Client: What is the target, and where does the binder sit on it?

Consultant: It is a Lysobacter protein of the "ATP-binding sugar transporter from pro-phage" family, possibly just one domain. The binder, an antibody Fv, covers a short helical stretch and the neighboring strands and loops.

Client: The target sequence is: MTSPFENMDDVLFETLGVVARIERDGGHTVRSLIMVRDGVERLGEFQQVIGRARHVVARNSEWVFRRGDEVTLDGRTQSVETLVRDDGLINEAILHG

My starting Fv, numbered sequentially along each chain, is: VH: EVQLVQSGAEVKKPGASVKVSCKASGYTFTTFLIYWVRQAPGQGLEWIGEIYTSSGTANFNEKFKSRATLTVDTSTSTAYLELSSLRSEDTAVYYCARAPLEHYWGQGTLVTVSS VL: DIQMTQSPSSLSASVGDRVTITCKASQNVYDNLAWFQQKPGKAPKGLIYSASNLQSGVPSRFSGSGSGTDFTLTISSLQPEDFATYYCQQQNGPPYTFGQGTKVEIK

Folding the sequences together gives this model.
């Protein structure tokens, strides 16, 4: 058993995550534990809700998302629209499709 | 500690079906995949398929797709492989494994198909 | 399907020998290549993931190298417990195919 402080991100992903297959550029794939946030509000310039999207979060050691990556989760494939956060340890992207 | 414990050996006749269980413990069942591999006597390893334990969605090696069914019961943290229309060449040890990284494997289940 | 070809199919070696096993993929699998050890009557045991990363608890005498289509497993100084069959597996996409295996026997 690893120490609870040895790698906090690994514990969170292994507890709260789900395996996805991520594909780039015609065939480079990985299978990685990611976190999924459904129904994240998209806000317009007047703070109004203009839509909702799925966000995905990965550890940078495993994958850093970029536009056009295809994420397959539960048999459904969605594309990365844009990266919205990257703190050097984890990164978060918006999916569309 | 992570463990995968499989059901016991089975003897079947050609044409029958078999259902092998794989009970997981020591981790959050719905975060990782379970995949299935078989090994005929004296032969190498053959990947059968995998199942997303959160949704029950499965992917199969095309060779098995028409005869194999993968299911999960999240309330008991158990995955199942069912293989129908058994033939003598389906005689093998069947393994489950947690994916990715495949660090943890079940002990194997011998399925013998004989007339 | 991506075919994985291991060589040699078997080898005989002595304790202390350096052992090299190769695995060739029929198409690019990037670094998505794993190595497994299997002893008779036992489940496979993961050794290497992502071509070169040692699984937890695996002795440092094991190492993996390669990318794309050509991969190598090396045991730097063979120990008595290393006599087993070794398999590579591509993990780039399903079906996740294995090589035919390499049996390492005591000389």
């Amino acid at each position: 058993m690893t120490s609870p402080f040895e790698n906090m991100d690994d514990v969170l992903f292994e507890t709260l995550g789900v395996v996805a297959r991520i594909e780039r550029d015609g065939g480079h794939t990985v299978r990685s534990l990611i976190m999924v946030r459904d129904g994240v509000e998209r806000l317009g310039e007047f703070q109004q809700v203009i839509g909702r999207a799925r966000h995905v979060v990965a550890r940078n050691s495993e994958w850093v998302f970029r536009r056009g990556d295809e994420v397959t989760l539960d048999g459904r494939t969605q594309s990365v629209e844009t990266l919205v956060r990257d703190d050097g340890l984890i990164n978060e992207a918006i999916l569309h499709g | 500690e992570v463990q995968l414990v499989q059901s016991g050996a089975e003897v079947k006749k050609p044409g029958a079906s078999v259902k092998v269980s794989c009970k997981a413990s020591g981790y959050t069942f719905t975060t990782f995949l379970i995949y299935w591999v078989r090994q005929a006597p004296g032969q190498g390893l053959e990947w059968i398929g995998e199942i997303y334990t959160s949704s029950g969605t499965a992917n199969f090696n095309e060779k098995f797709k028409s005869r194999a069914t993968l299911t999960v019961d999240t309330s008991t943290s158990t995955a199942y492989l069912e293989l129908s229309s058994l033939r003598s060449e389906d005689t093998a040890v069947y393994y489950c494994a947690r994916a990715p990284l495949e660090h943890y494997w079940g002990q194997g289940t011998l399925v013998t198909v004989s007339s | 399907d991506i075919q994985m070809t291991q060589s040699p199919s078997s080898l005989s070696a002595s304790v202390g020998d350096r052992v090299t096993i190769t695995c060739k993929a029929s198409q690019n699998v990037y670094d998505n290549l794993a190595w497994f050890q299997q002893k008779p009557g036992k489940a496979p045991k993961g050794l290497i993931y992502s071509a070169s990363n040692l699984q937890s608890g695996v002795p440092s005498r094991f190492s993996g190298s390669g990318s794309g289509t050509d991969f190598t497993l090396t045991i730097s100084s063979l120990q008595p417990e290393d006599f087993a069959t070794y398999y590579c597996q591509q993990q780039n996409g399903p079906p996740y195919t294995f090589g035919q295996g390499t049996k390492v026997e005591i000389k």

Consultant: Every structure and outcome here is a computed view of the interface, not a laboratory measurement.

Client: Does heavy-chain P100Q + light-chain N32Y leave predicted affinity intact?

Consultant: No, predicted affinity drops sharply. In the parent sequence, heavy-chain Pro100 in CDR-H3 rests against target Val19 and Arg31, while light-chain Asn32 in CDR-L1 hydrogen-bonds to the target Thr29 backbone. The variant has no reliable placement. Both new side chains are larger and may crowd the site, but their effects cannot be separated.

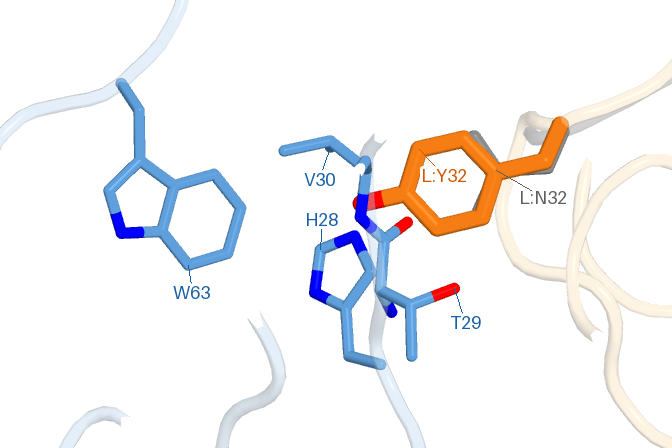
Light-chain N32Y is laid onto the parent's pose near target His28, Thr29 and Val30, with the old side chain gray, the new one orange and target residues blue. Each close-up shows one of several predicted models, with close polar atoms joined by dashes; some don't hold up in repeat predictions, and the text doesn't count them.

Client: Would ordering light-chain Y30Q give me a better binder, going by the predictions?

Consultant: No, a much worse one is predicted. Tyr30 in CDR-L1 lies against target Gly27 and His28, and with glutamine the complex is no longer modelled with confidence. Glycine leaves backbone exposed, which a flat ring probably covers better than a flexible polar side chain.

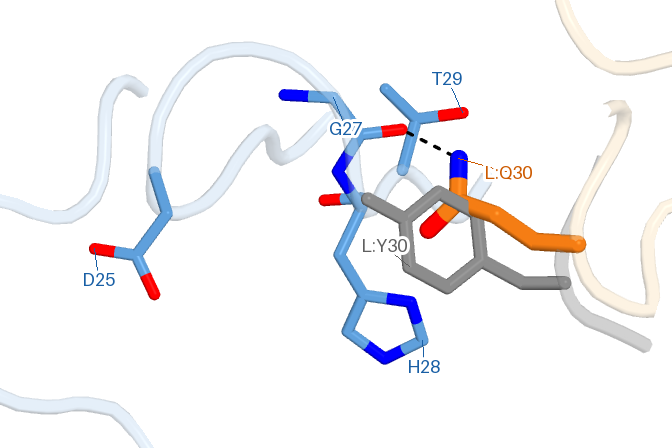
Light-chain Y30Q is shown beside target Gly27, His28 and Thr29.

Client: Does light-chain Q91E improve the computed affinity?

Consultant: Yes, computed affinity improves, and this becomes the parent sequence. Gln91 in CDR-L3 grazes target Thr29 and Arg31; glutamate grazes only Arg31. Light-chain Tyr96 gains a hydrogen bond to that arginine, while heavy-chain Glu102 loses its salt bridge to it and light-chain Asn92 loses its bonds to the target Gly27 and Thr29 backbone. The contacts are mixed, but negative charge near the arginine plausibly helps.

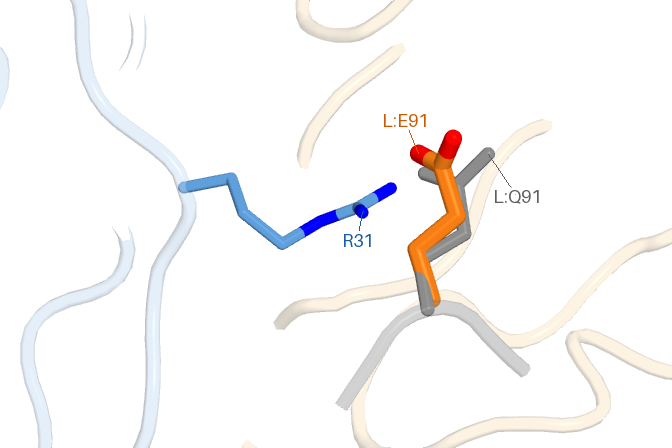
Light-chain Q91E is shown beside target Arg31.

Client: Tell me plainly whether heavy-chain F32V + Y52L + light-chain Y96E helps or harms modelled binding.

Consultant: It harms modelled binding badly. Heavy-chain Phe32 in CDR-H1 contacts target Leu33, Tyr52 in CDR-H2 skims target Val19, Arg21 and Arg31, and light-chain Tyr96 in CDR-L3 packs against and bonds to target Arg31. No dependable pose remains. Stripping these rings may cost more than another acid can offer.

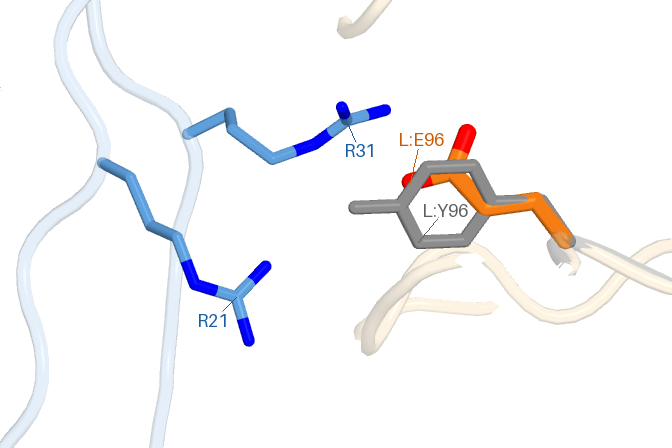
Light-chain Y96E is laid onto the parent's pose near target Arg21 and Arg31.

Client: I'm curious whether heavy-chain T31V + light-chain V29I is predicted to hold the target more firmly.

Consultant: Yes, more firmly in the prediction, so both swaps carry forward. Heavy-chain Val31 in CDR-H1 gives up threonine's hydrogen bond to the target Glu14 backbone. It keeps the packing against target Glu14, Thr15 and Gly17 and the backbone pairing with Val19, and adds contact with Leu33. A nonpolar group of similar shape may suit that leucine. Light-chain position 29 in CDR-L1 has no consistent target contact either way, though it could contribute indirectly.

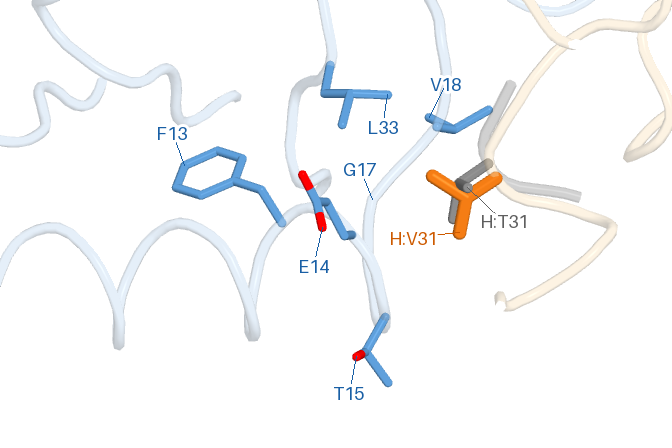
Heavy-chain T31V is shown among target Glu14, Thr15, Gly17 and Leu33.

Client: What is the expected affinity change for heavy-chain E50Y + light-chain E91Y?

Consultant: A large expected decrease. Heavy-chain Glu50 in CDR-H2 forms a salt bridge with target Arg31, and light-chain Glu91 sits close by. With tyrosines, the Fv finds no trustworthy position. Lost charge and added bulk around the arginine are both plausible causes.

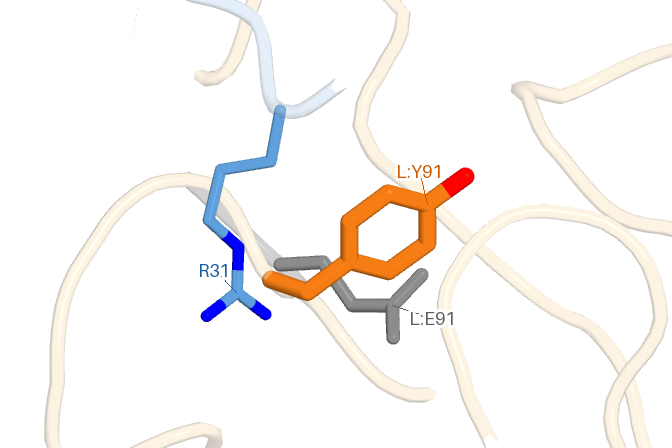
Light-chain E91Y is laid onto the parent's pose beside target Arg31.

Client: Does predicted affinity survive heavy-chain V31I + light-chain G93Y?

Consultant: No, predicted affinity falls steeply. Heavy-chain Ile31 keeps target Thr15, Gly17 and the Val19 backbone pairing, but loses Glu14 and Leu33. Light-chain position 93 in CDR-L3 only brushes target Arg21, before and after. Heavy-chain Phe32 gains contact with target Val19, and Ser54 a hydrogen bond to target Asp74. Isoleucine may be too large, or the light-chain loop may need glycine's flexibility.

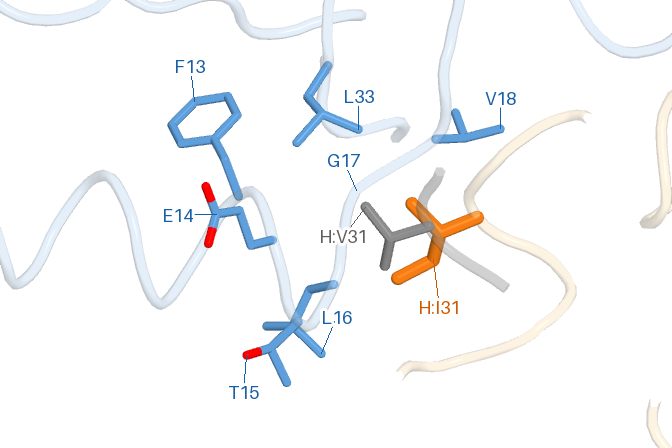
Heavy-chain V31I is shown among target Glu14, Thr15, Gly17 and Leu33.

Client: Would heavy-chain F32I + light-chain Y96R be a better binder to order, as modelled?

Consultant: No, it is modelled as far worse. The parent's heavy-chain Phe32 lies against target Glu14 and Leu33, and light-chain Tyr96 engages target Arg31. The variant has no credible pose. An arginine could repel Arg31, but since the glutamate variant also fares poorly, losing the rings may matter more.

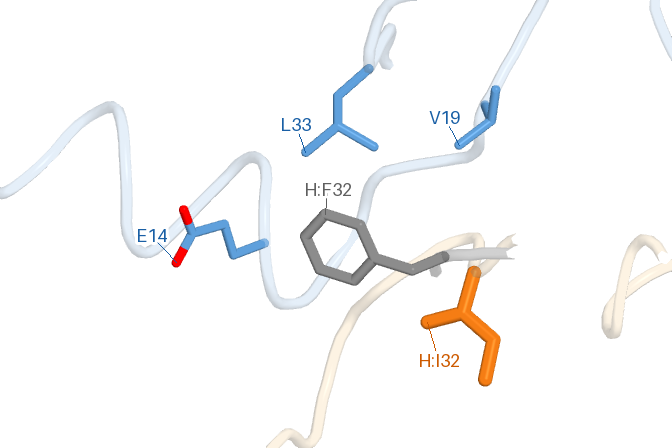
Heavy-chain F32I is laid onto the parent's pose near target Glu14, Val19 and Leu33.

Client: Can you tell me whether heavy-chain T28S improves predicted affinity?

Consultant: No, predicted affinity is steady, and the parent sequence stays. Threonine and serine at this CDR-H1 position both touch target Thr15, so the methyl group seems dispensable.

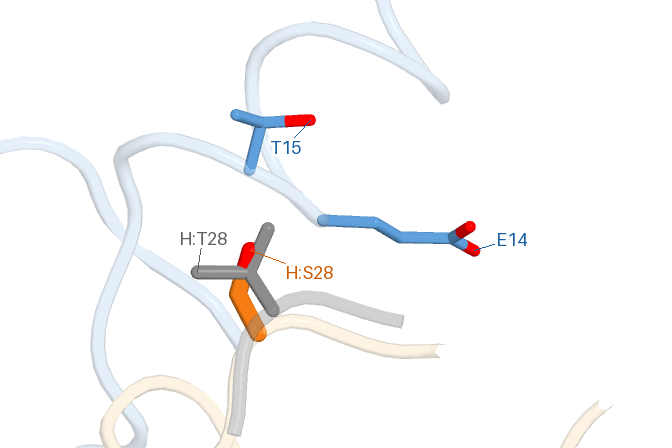
Heavy-chain T28S is shown beside target Glu14 and Thr15.

Client: Does heavy-chain S55T help or harm computed binding?

Consultant: Neither, really, in the computation, so it is not kept. Ser55 in CDR-H2 only just reaches target Asp74, and threonine sits more fully against it. Extra contact at this polar edge apparently adds little.

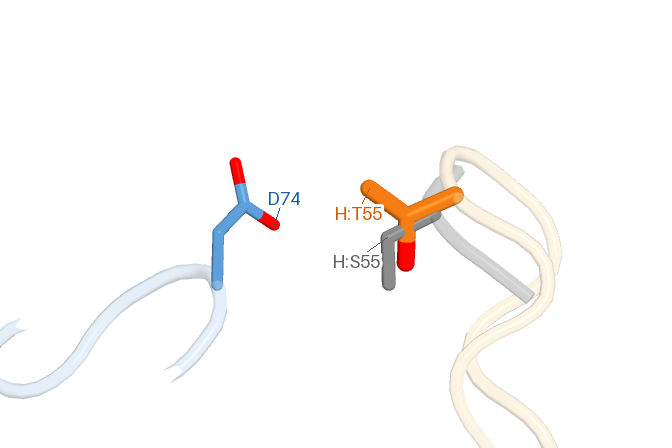
Heavy-chain S55T is shown beside target Asp74.

Client: Is the target predicted to be bound more firmly with heavy-chain F32P + Y52W?

Consultant: No, much less firmly by prediction. Pro32 abandons target Glu14 and Leu33 and merely skims Val19. Trp52 trades packing against target Val19 for a hydrogen bond to its backbone. Meanwhile heavy-chain Val31 loses its backbone pairing with target Val19, and heavy-chain Leu101 loses target Leu33. Proline may distort CDR-H1, or tryptophan may displace it.

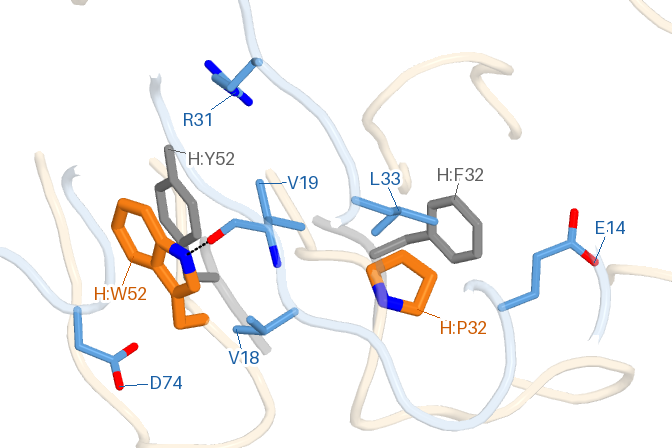
Heavy-chain F32P + Y52W is shown around target Glu14, Val19 and Leu33.

Client: What affinity change is expected for heavy-chain T28L + E50P?

Consultant: A steep decrease is expected. Thr28 touches target Thr15 and Glu50 pairs with target Arg31, whereas the variant cannot be placed reliably. Proline removes the charge and could disturb the strand it sits in, though leucine may share the blame.

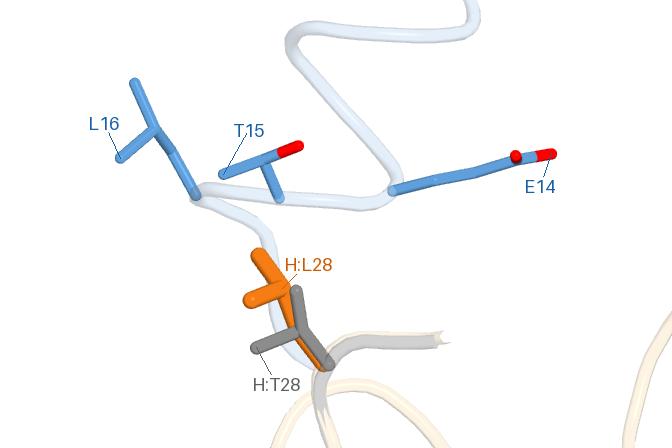
Heavy-chain T28L is laid onto the parent's pose near target Glu14, Thr15 and Leu16.

Client: Does heavy-chain F32L + Y52L + light-chain G93L preserve modelled affinity?

Consultant: No, modelled affinity drops heavily. Heavy-chain Leu32 contacts target Val19 instead of Glu14 and Leu33. Heavy-chain Leu52 only grazes target Val19 and Asp74, where tyrosine sits snugly on Val19. Light-chain Leu93, like glycine, hardly reaches target Arg21. Leucine may not fill the space the rings occupy, though no swap is isolated.

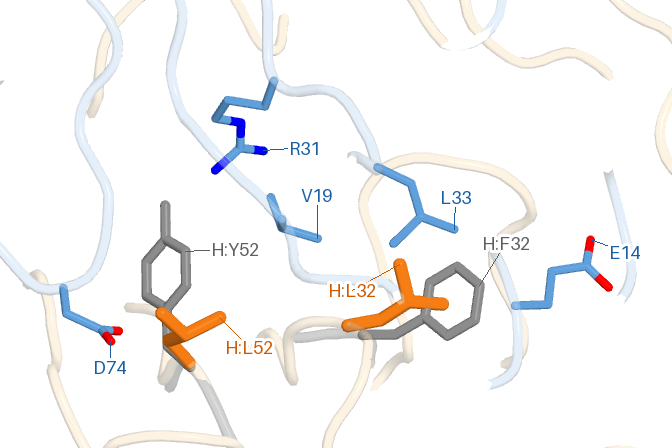
Heavy-chain F32L + Y52L is shown around target Glu14, Val19, Leu33 and Asp74.

Client: Would ordering heavy-chain Y52M + light-chain Y30W + N92V give me a better predicted binder?

Consultant: Yes, a better predicted binder, and the new parent sequence. Heavy-chain Met52 keeps the contact with target Val19. Light-chain Trp30 still covers target Gly27 and His28, though tyrosine's hydrogen bonds to the Gly26 and His28 backbone go. Light-chain Val92 in CDR-L3 retains a backbone bond to target Arg21 and replaces a hydrogen bond to Thr29 with packing. Heavy-chain Leu33 also gains target Arg31, and heavy-chain Pro100 gains target Leu33. A broader ring and a pliable methionine may seat the Fv more closely.

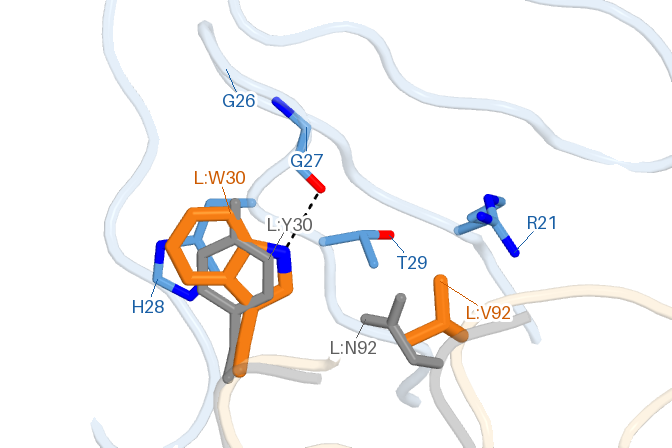
Light-chain Y30W + N92V is shown near target Arg21, Gly27, His28 and Thr29.

Client: Does the reversal, light-chain V92N, improve computed affinity?

Consultant: Yes, computed affinity improves, and it carries forward. Valine's contacts with target Arg21 and Thr29 give way to hydrogen bonds with the Gly27 and Thr29 backbone, which an amide can make and valine's side chain cannot. This suggests the previous gain comes from heavy-chain Met52, light-chain Trp30 or both.

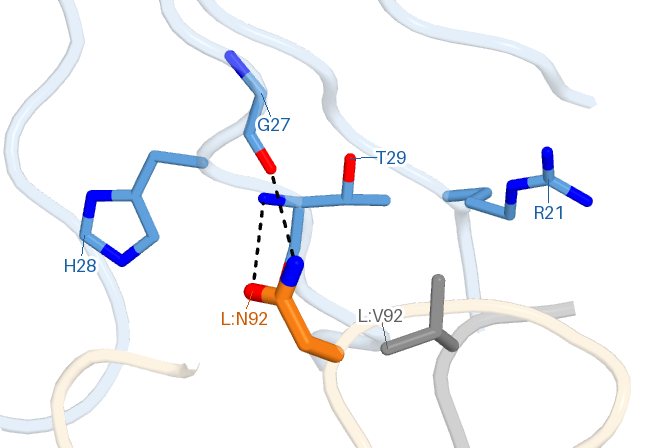
Light-chain V92N is shown near target Arg21, Gly27 and Thr29.

Client: Plainly, does heavy-chain L101Y + light-chain N92Q + Y96F help or harm predicted binding?

Consultant: It harms predicted binding, so the parent sequence stands. Heavy-chain Tyr101 in CDR-H3 keeps leucine's contacts with target Leu33 and Glu62, adding hydrogen bonds to Ser32 and the Leu33 backbone. Light-chain Gln92 keeps asparagine's bonds and packs against target Thr29, and Phe96 still lies on target Arg31. Heavy-chain Pro100 loses target Leu33, but the contacts do not really explain the decline.

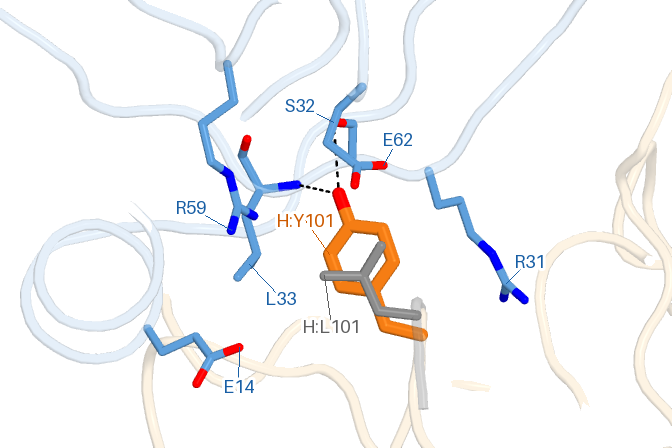
Heavy-chain L101Y is shown near target Ser32, Leu33 and Glu62.

Client: Which design is best overall?

Consultant: The one carrying heavy-chain T31V + Y52M and light-chain V29I + Y30W + Q91E. It is predicted to bind far better than the start, with a confidently modelled interface.

Its sequence is: VH: EVQLVQSGAEVKKPGASVKVSCKASGYTFTVFLIYWVRQAPGQGLEWIGEIMTSSGTANFNEKFKSRATLTVDTSTSTAYLELSSLRSEDTAVYYCARAPLEHYWGQGTLVTVSS VL: DIQMTQSPSSLSASVGDRVTITCKASQNIWDNLAWFQQKPGKAPKGLIYSASNLQSGVPSRFSGSGSGTDFTLTISSLQPEDFATYYCQQENGPPYTFGQGTKVEIK

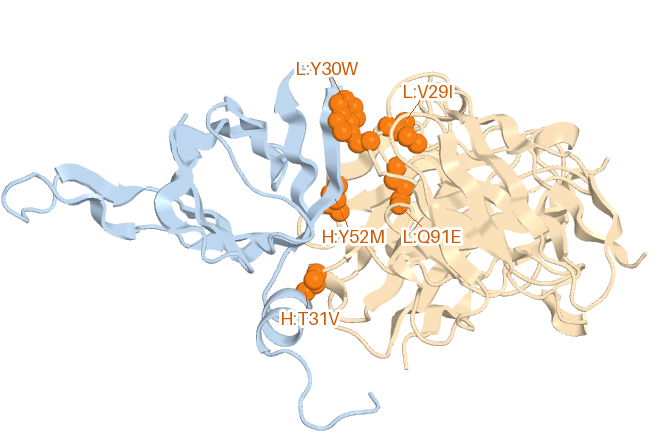
The final complex shows the target in pale blue, the binder in pale orange and side chains that differ from the start as orange spheres.

Client: What does this target want from a binder?

Consultant: The predictions favor acids around target Arg31: heavy-chain Glu50 and light-chain Glu91 both form salt bridges with it in the final model, with light-chain Tyr96 alongside. They favor nonpolar packing across target Val19 and Leu33, from heavy-chain Val31, Phe32, Leu33, Met52, Pro100 and Leu101, with Val31 paired to the Val19 backbone. Target Gly27 to Thr29 suits an aromatic ring at light-chain 30 and asparagines at light-chain 32 and 92. Small hydroxyl side chains serve about equally at heavy-chain 28 and 55.

The predictions disfavor glutamine at light-chain 30 and valine at light-chain 92. Replacing heavy-chain Phe32 or Glu50, or light-chain Gly93 or Tyr96, also looks risky, although that evidence comes only from combined swaps.